Reading a nanobody interface with the manganese transport regulator

The starting design was a nanobody modelled against a largely helical face of the manganese transport regulator. Every structure and binding outcome here came from computation, and nothing was measured.

Target sequence: MQEVRETYIERIYELKQRKGYVRATDLASILNVKPSTVTEMLQKLSKEGYVHYEKYRVVDLTPKGLVLAQQLEKRHQAIKKLLMYIGVSEEIADKDACIIEHIISKESIEKIQDFAKKI

Starting nanobody: QVQLVESGGGLVQPGGSLRLSCAASGSLDNFDKVGWYRQAPGEQRESVASMLLGIRINYADSVKGRFTISRDNAKNTVALQMNSLKPEDTAVYYCHARQKRGYISLEYWGQGTQVTVSS

Structure prediction before any mutation:
Amino acid sequence: MQEVRETYIERIYELKQRKGYVRATDLASILNVKPSTVTEMLQKLSKEGYVHYEKYRVVDLTPKGLVLAQQLEKRHQAIKKLLMYIGVSEEIADKDACIIEHIISKESIEKIQDFAKKI
Amino acid sequence: QVQLVESGGGLVQPGGSLRLSCAASGSLDNFDKVGWYRQAPGEQRESVASMLLGIRINYADSVKGRFTISRDNAKNTVALQMNSLKPEDTAVYYCHARQKRGYISLEYWGQGTQVTVSS
Repeated sequence: MQEVRETYIERIYELKQRKGYVRATDLASILNVKPSTVTEMLQKLSKEGYVHYEKYRVVDLTPKGLVLAQQLEKRHQAIKKLLMYIGVSEEIADKDACIIEHIISKESIEKIQDFAKKI
Repeated sequence: QVQLVESGGGLVQPGGSLRLSCAASGSLDNFDKVGWYRQAPGEQRESVASMLLGIRINYADSVKGRFTISRDNAKNTVALQMNSLKPEDTAVYYCHARQKRGYISLEYWGQGTQVTVSS
């Protein structure tokens, strides 16, 4: 559940960087889910204060949503760096980092980030 | 949107040295890979040096031992120290940065800076 919500926030962040705007249909396409599923999640994220969403309008991150997206990006890079440092291929490290960044505990990610700075 | 600007190119005699620098308008922390490519007239653009997450450094065989890529996070720059330059190193040198995670990949290129090695 939390990993699905965080994935939406990340995809909004990434699409905004790539296209300059984000629509619910863009998210449905990239996530390969029904538009109704996207709308339900965007409404939930809006209620939680992570996104600005109105039906038929562009989707934007709030300051709270942006902070979370940036934190997830930093987690991804630190985990990917650790895995590659110990010998994992780039492709596998990237895939594993995409999963681990959502489920890792605060203590573990902080230690990994500290270690990644030294290498 | 990120812009990359190269500097430090010029004319140098064989055996000489040049230091190229690439300044980024956005944080280089957002990129997993940074590097340098070059293109001589009539040739394809080729990778010269790359740095992946600060832990995997690759050089073209033709420049190994002569060129060194480095990164200055405080100045938000990537540099290429070029020593023992040869006429064959004559090319336009391009700064390159990549942001890749999972199925999203964004690449950025500088405008290029000319390096000419000639008597």

Residues are numbered sequentially along each chain, not by an antibody scheme. The binder's CDR2 lay against target K80, K81, M84, Y85 and E90, while CDR1 reached target Q77 and K80. CDR3 extended toward an acidic patch that included target E10, E14, E73, D94 and E101. Each variant was compared with the parent sequence, meaning the best design up to that point, and all substitutions were in the binder.

The first variant was L52I/I55V. In CDR2, L52 had rested on target M84 and E90, and I55 on target K81, M84 and Y85. Bearing these substitutions, the binder was predicted to bind more strongly, and it became the parent sequence. Both new residues kept the old partners, while binder I104 gained target R18 and binder Y103 lost a hydrogen bond to target R11. Compact branched side chains may fit well around the methionine, but the contacts did not explain the gain.

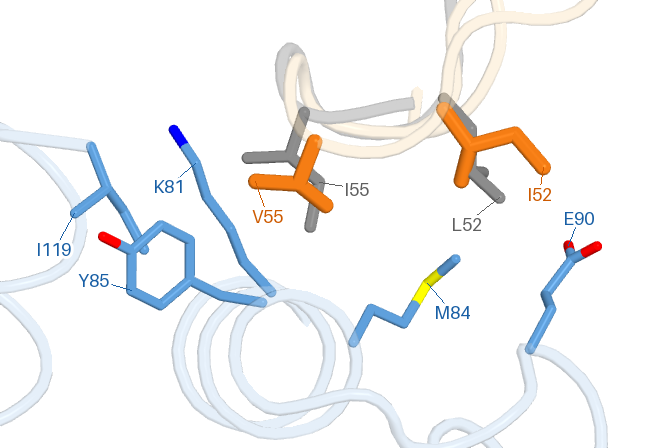
L52I/I55V near target K81, M84, Y85 and E90, with old side chains gray, new ones orange and target residues blue. Only one of the repeated predictions is pictured each time, with dashes for its possible hydrogen bonds; the text goes by what most predictions agree on, which may be fewer bonds.

In L53D/G102Y, the leucine had lain against target K80 and K81, and the glycine's backbone had hydrogen-bonded to target D94. Predicted affinity fell sharply, and no reliable complex emerged. Lysine has a long hydrocarbon stem beneath its charge, which leucine can cover and aspartate cannot. Tyrosine may also have crowded the CDR3 backbone.

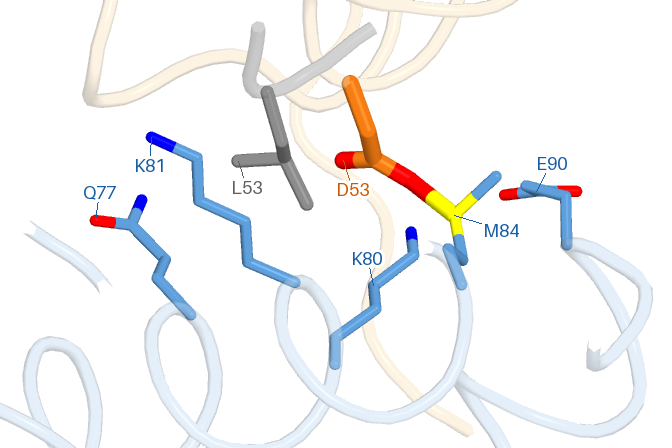
L53D beside target Q77, K80 and K81.

I52L/L53Q changed the residue touching target M84 and E90 along with the leucine on target K80 and K81. The complex was predicted to be far looser than the parent's, with its arrangement uncertain. Leucine at 52 had been tolerated in the starting design, so suspicion fell on the polar glutamine at 53.

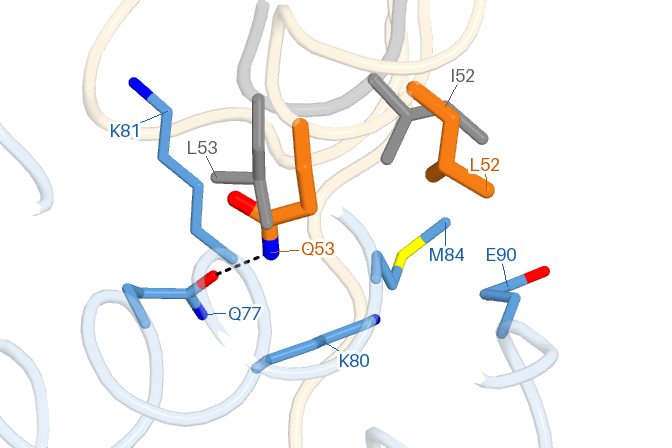
I52L/L53Q with target K80, K81, M84 and E90.

L53Q/R101I replaced that same leucine and a CDR3 arginine that formed a salt bridge with target E14 and leaned on target E73 and H76. The pair likely disfavored complex formation strongly, and the binder could not be placed with confidence. Isoleucine offers neither the reach nor the charge for an acidic patch, although L53Q alone might have accounted for the loss.

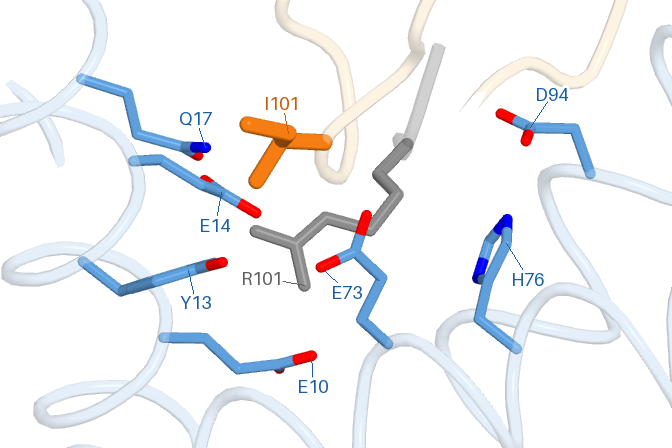
R101I overlaid on the parent's pose, near target E14, E73 and H76.

I52Y/Y103W enlarged two residues, I52 on target M84 and E90, and Y103 on target R11. With these substitutions the binder was expected to bind much less strongly, and it had no dependable pose. Either ring may have been too bulky for its site.

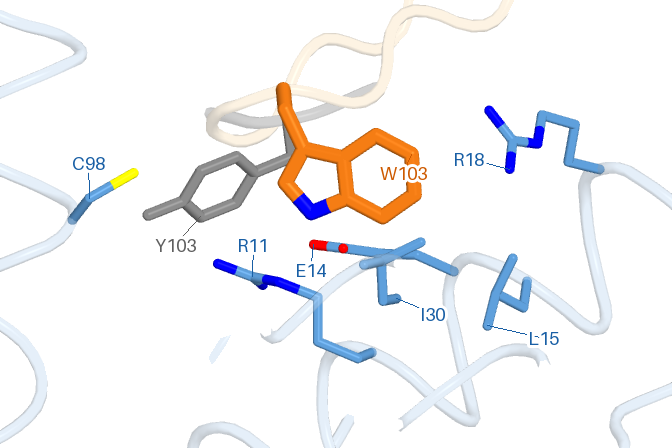
Y103W near target R11, E14 and I30.

I52R/R101I altered the contact with target M84 and E90 and the arginine paired with target E14. Predicted affinity dropped steeply, leaving no trustworthy structure. An arginine at 52 might have reached E90, but it plausibly fitted M84 poorly, and the charge at 101 was gone as well.

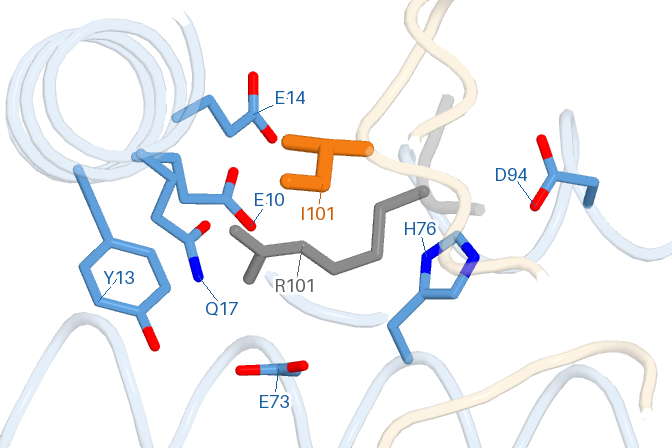
R101I overlaid on the parent's pose, facing target E10, E14 and E73.

L53A/G102R again involved the leucine over the two target lysines and the glycine bonded to target D94. The modelled complex was much weaker than the parent's, and its geometry was unresolved. Alanine was probably too short to cover the lysine stems. Arginine suits an acidic neighborhood in principle, but position 102 may have lacked room for it.

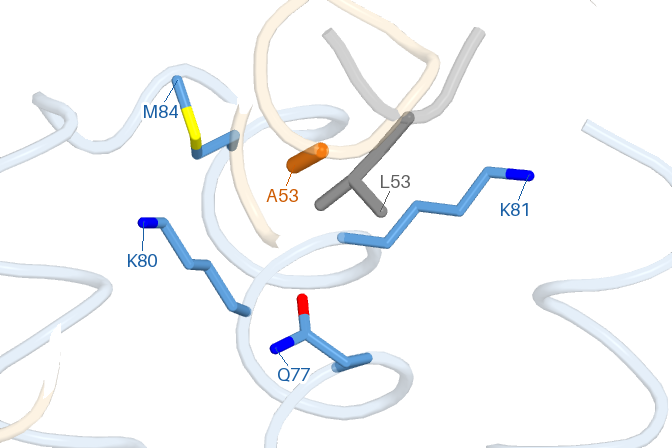
L53A beside target K80, K81 and M84.

In R56P/G102A, the arginine had lain on target M84 and hydrogen-bonded to the backbone of target M84 and V88, while the glycine held target D94. These substitutions likely hindered complex formation severely, and no convincing pose was found. Proline cannot donate those hydrogen bonds, and even alanine can restrict a backbone shape that glycine allows.

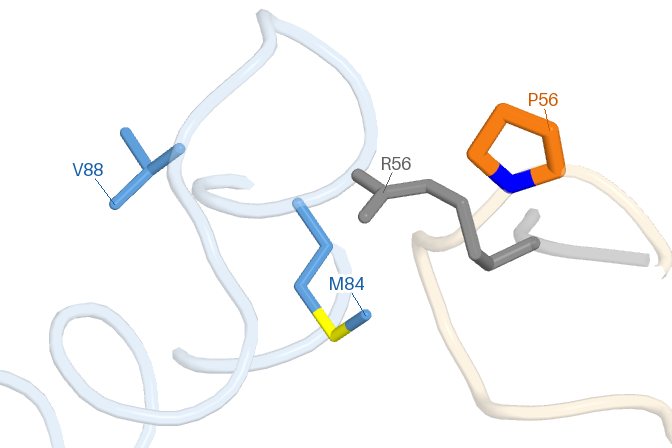
R56P overlaid on the parent's pose, with target M84 and V88.

D29S/Q99K changed a CDR1 aspartate that only grazed target Q77 and a CDR3 glutamine hydrogen-bonded to target E73. So substituted, the binder was predicted to bind more strongly, and it became the parent sequence. K99 formed a salt bridge with E73 and a hydrogen bond to target Q17, and S29 made a backbone hydrogen bond to Q77. Binder R101 gained target L72, while binder I104 lost target R18. Adding positive charge opposite a glutamate was a plausible cause, though the serine's share could not be separated.

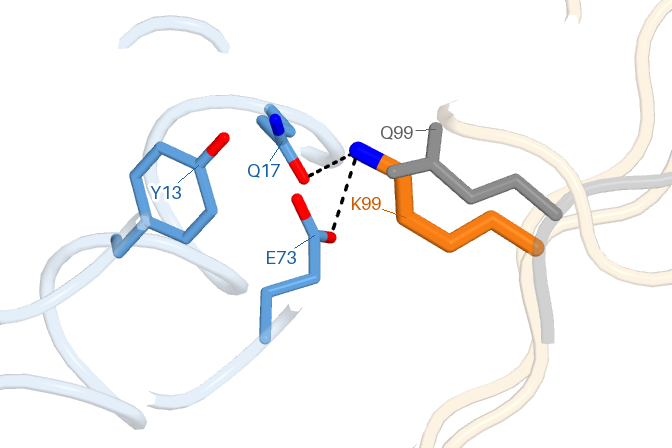
Q99K with target Y13, Q17 and E73.

F31G/R56L removed a phenylalanine that scarcely met target Q77 and the arginine that lay on target M84 and bonded to its backbone. Predicted affinity went far down, and the binder's placement was unreliable. Leucine, like proline, lacks a side-chain hydrogen bond donor. Losing the phenylalanine may also have loosened CDR1 itself.

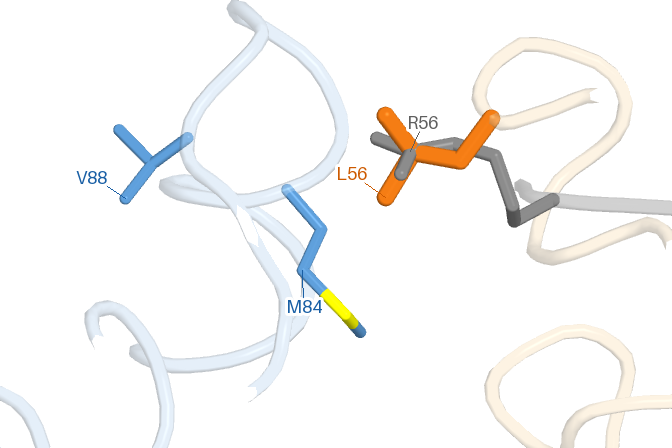
R56L near target M84 and V88.

In N30D/I104F, the asparagine had made a backbone hydrogen bond to target Q77, and the isoleucine had rested on target E14. The complex was predicted to be tighter than the parent's, so this variant became the parent sequence. D30 kept the backbone bond, which needs no particular side chain. F104 spread across target E14 and Q17, and binder K100 gained a salt bridge with target D94. The broader ring and the new ion pair may both have helped.

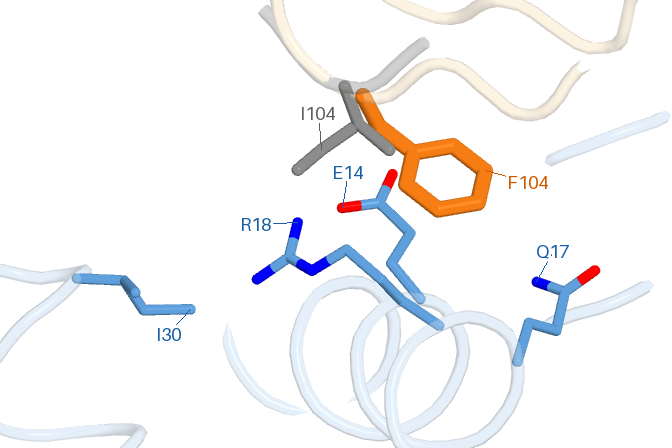
I104F beside target E14, Q17 and R18.

D32E/V55I lengthened two side chains. D32 had paired with target K80 while lying near the like charge of target E90, and V55 had touched target K81, M84, Y85 and I119. The change likely disfavored complex formation. Both new residues kept those partners, but binder L53 lost target Q77 and binder L106 lost target Q17. The extra length may have nudged the binder out of its close fit.

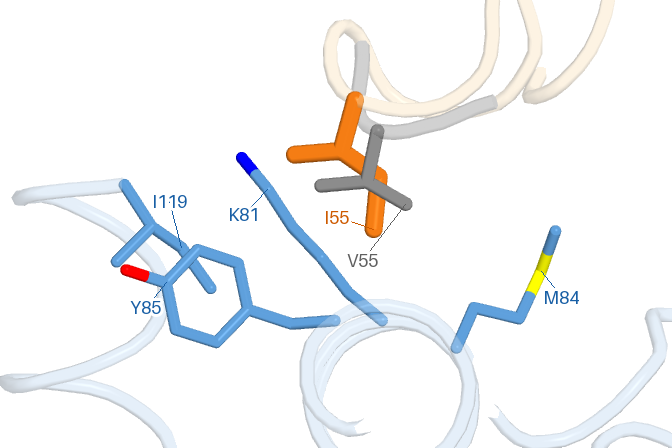
V55I among target K81, M84, Y85 and I119.

I52H/R101M replaced the isoleucine on target M84 and E90 and the arginine, which by then formed salt bridges with target E10, E14 and E101. The resulting binder was predicted to bind far less strongly, with no credible pose. Methionine is long but uncharged, so its result, like isoleucine's, suggested that this patch needs a cation. However, every substitution at 101 came with another, here a polar ring at 52.

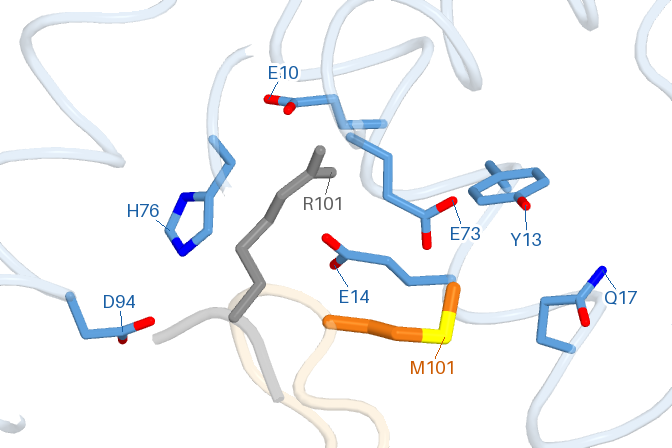
R101M facing target E10, E14, E73 and H76.

In I52K/K100R, the isoleucine had again touched target M84 and E90, and the lysine had paired with target D94. Predicted affinity went down. K52 kept both partners and added a salt bridge with E90. R100 left D94 for E90, coming close to the like charge of target K80, and binder L53 lost target Q77. The new salt bridges apparently did not repay these costs, perhaps because binder R98 already paired with E90.

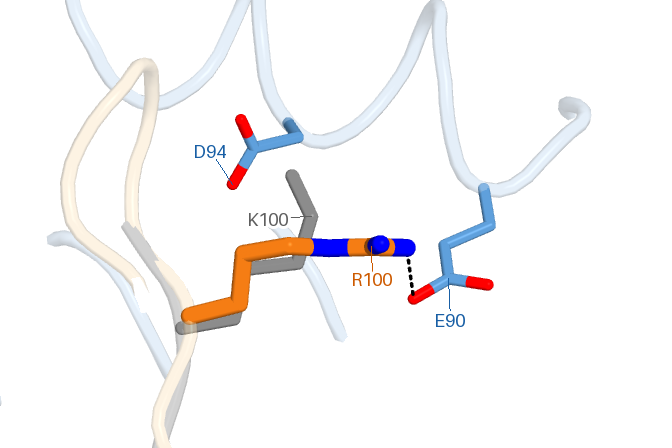
K100R with target E90 and D94.

R98F/F104K changed an arginine that paired with target E90 near target K80, and the ring lying on target E14 and Q17. The complex was computed to be far looser than the parent's, and its structure was indeterminate. Any relief of repulsion from K80 was probably outweighed by losing the salt bridge, the hydrophobic cover at 104, or both.

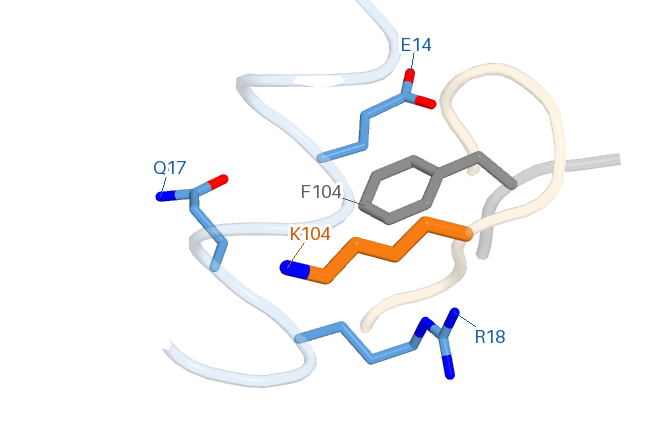
F104K near target E14, Q17 and R18.

S29G/L53V shortened a serine that now only brushed target Q77 and the leucine spanning target Q77, K80 and K81. The pair likely disfavored complex formation to a large degree. G29 stayed marginal, and V53 made only glancing contact with K81. Binder I52 lost target E90 and binder V55 lost target K81 and Y85, although binder K100 gained a backbone hydrogen bond to target K80. Hydrophobic character alone seemed insufficient at 53, where leucine's reach may help seat all of CDR2.

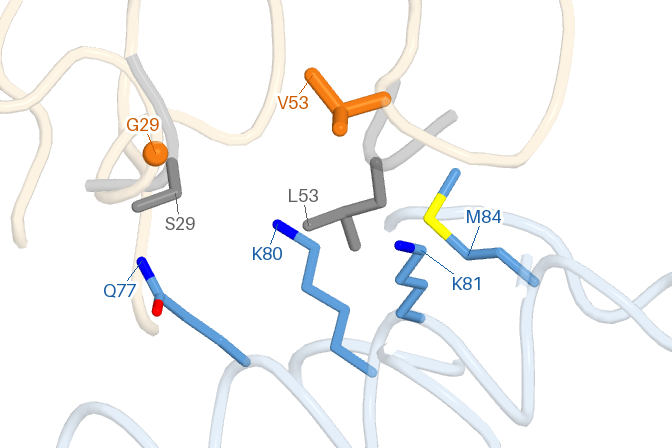
S29G/L53V with target Q77, K80, K81 and M84.

The best design overall was the N30D/I104F variant, carrying D29S/N30D/L52I/I55V/Q99K/I104F relative to the start. It was predicted to bind far better than the starting nanobody, with moderate confidence in its interface.

Final nanobody: QVQLVESGGGLVQPGGSLRLSCAASGSLSDFDKVGWYRQAPGEQRESVASMILGVRINYADSVKGRFTISRDNAKNTVALQMNSLKPEDTAVYYCHARKKRGYFSLEYWGQGTQVTVSS

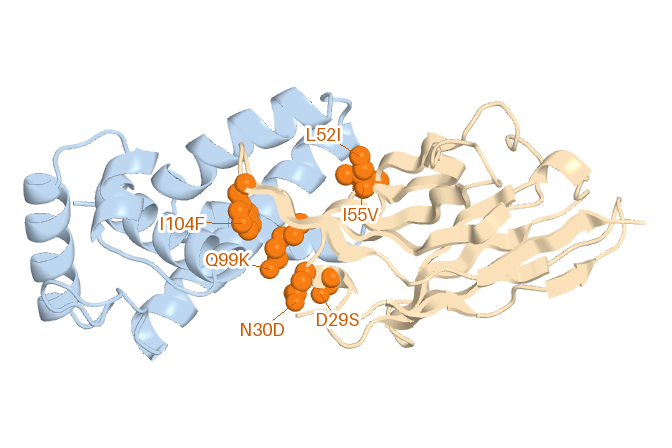
The whole final complex, with the target pale blue, the binder pale orange and side chains that differ from the start as orange spheres.

Because substitutions always came in pairs, preferences at single positions remained inferences. In CDR2, the predictions favored compact hydrophobic residues at binder 52 and 55 around target M84, leucine at 53 across the stems of target K80 and K81, and arginine at 56 to bond with the target backbone. In CDR1, they favored the short acid D32 opposite target K80.

In CDR3, they favored positive charges matched to particular target acids: R98 to E90, K99 to E73, K100 to D94, and R101 to E10, E14 and E101. They also favored glycine at binder 102 and an aromatic ring at 104 over target E14 and Q17. They argued against shorter or polar residues at binder 53, rings or charges at 52, any side chain at 102, removing the arginines at 56, 98 or 101, and crowding more positive charge beside target K80.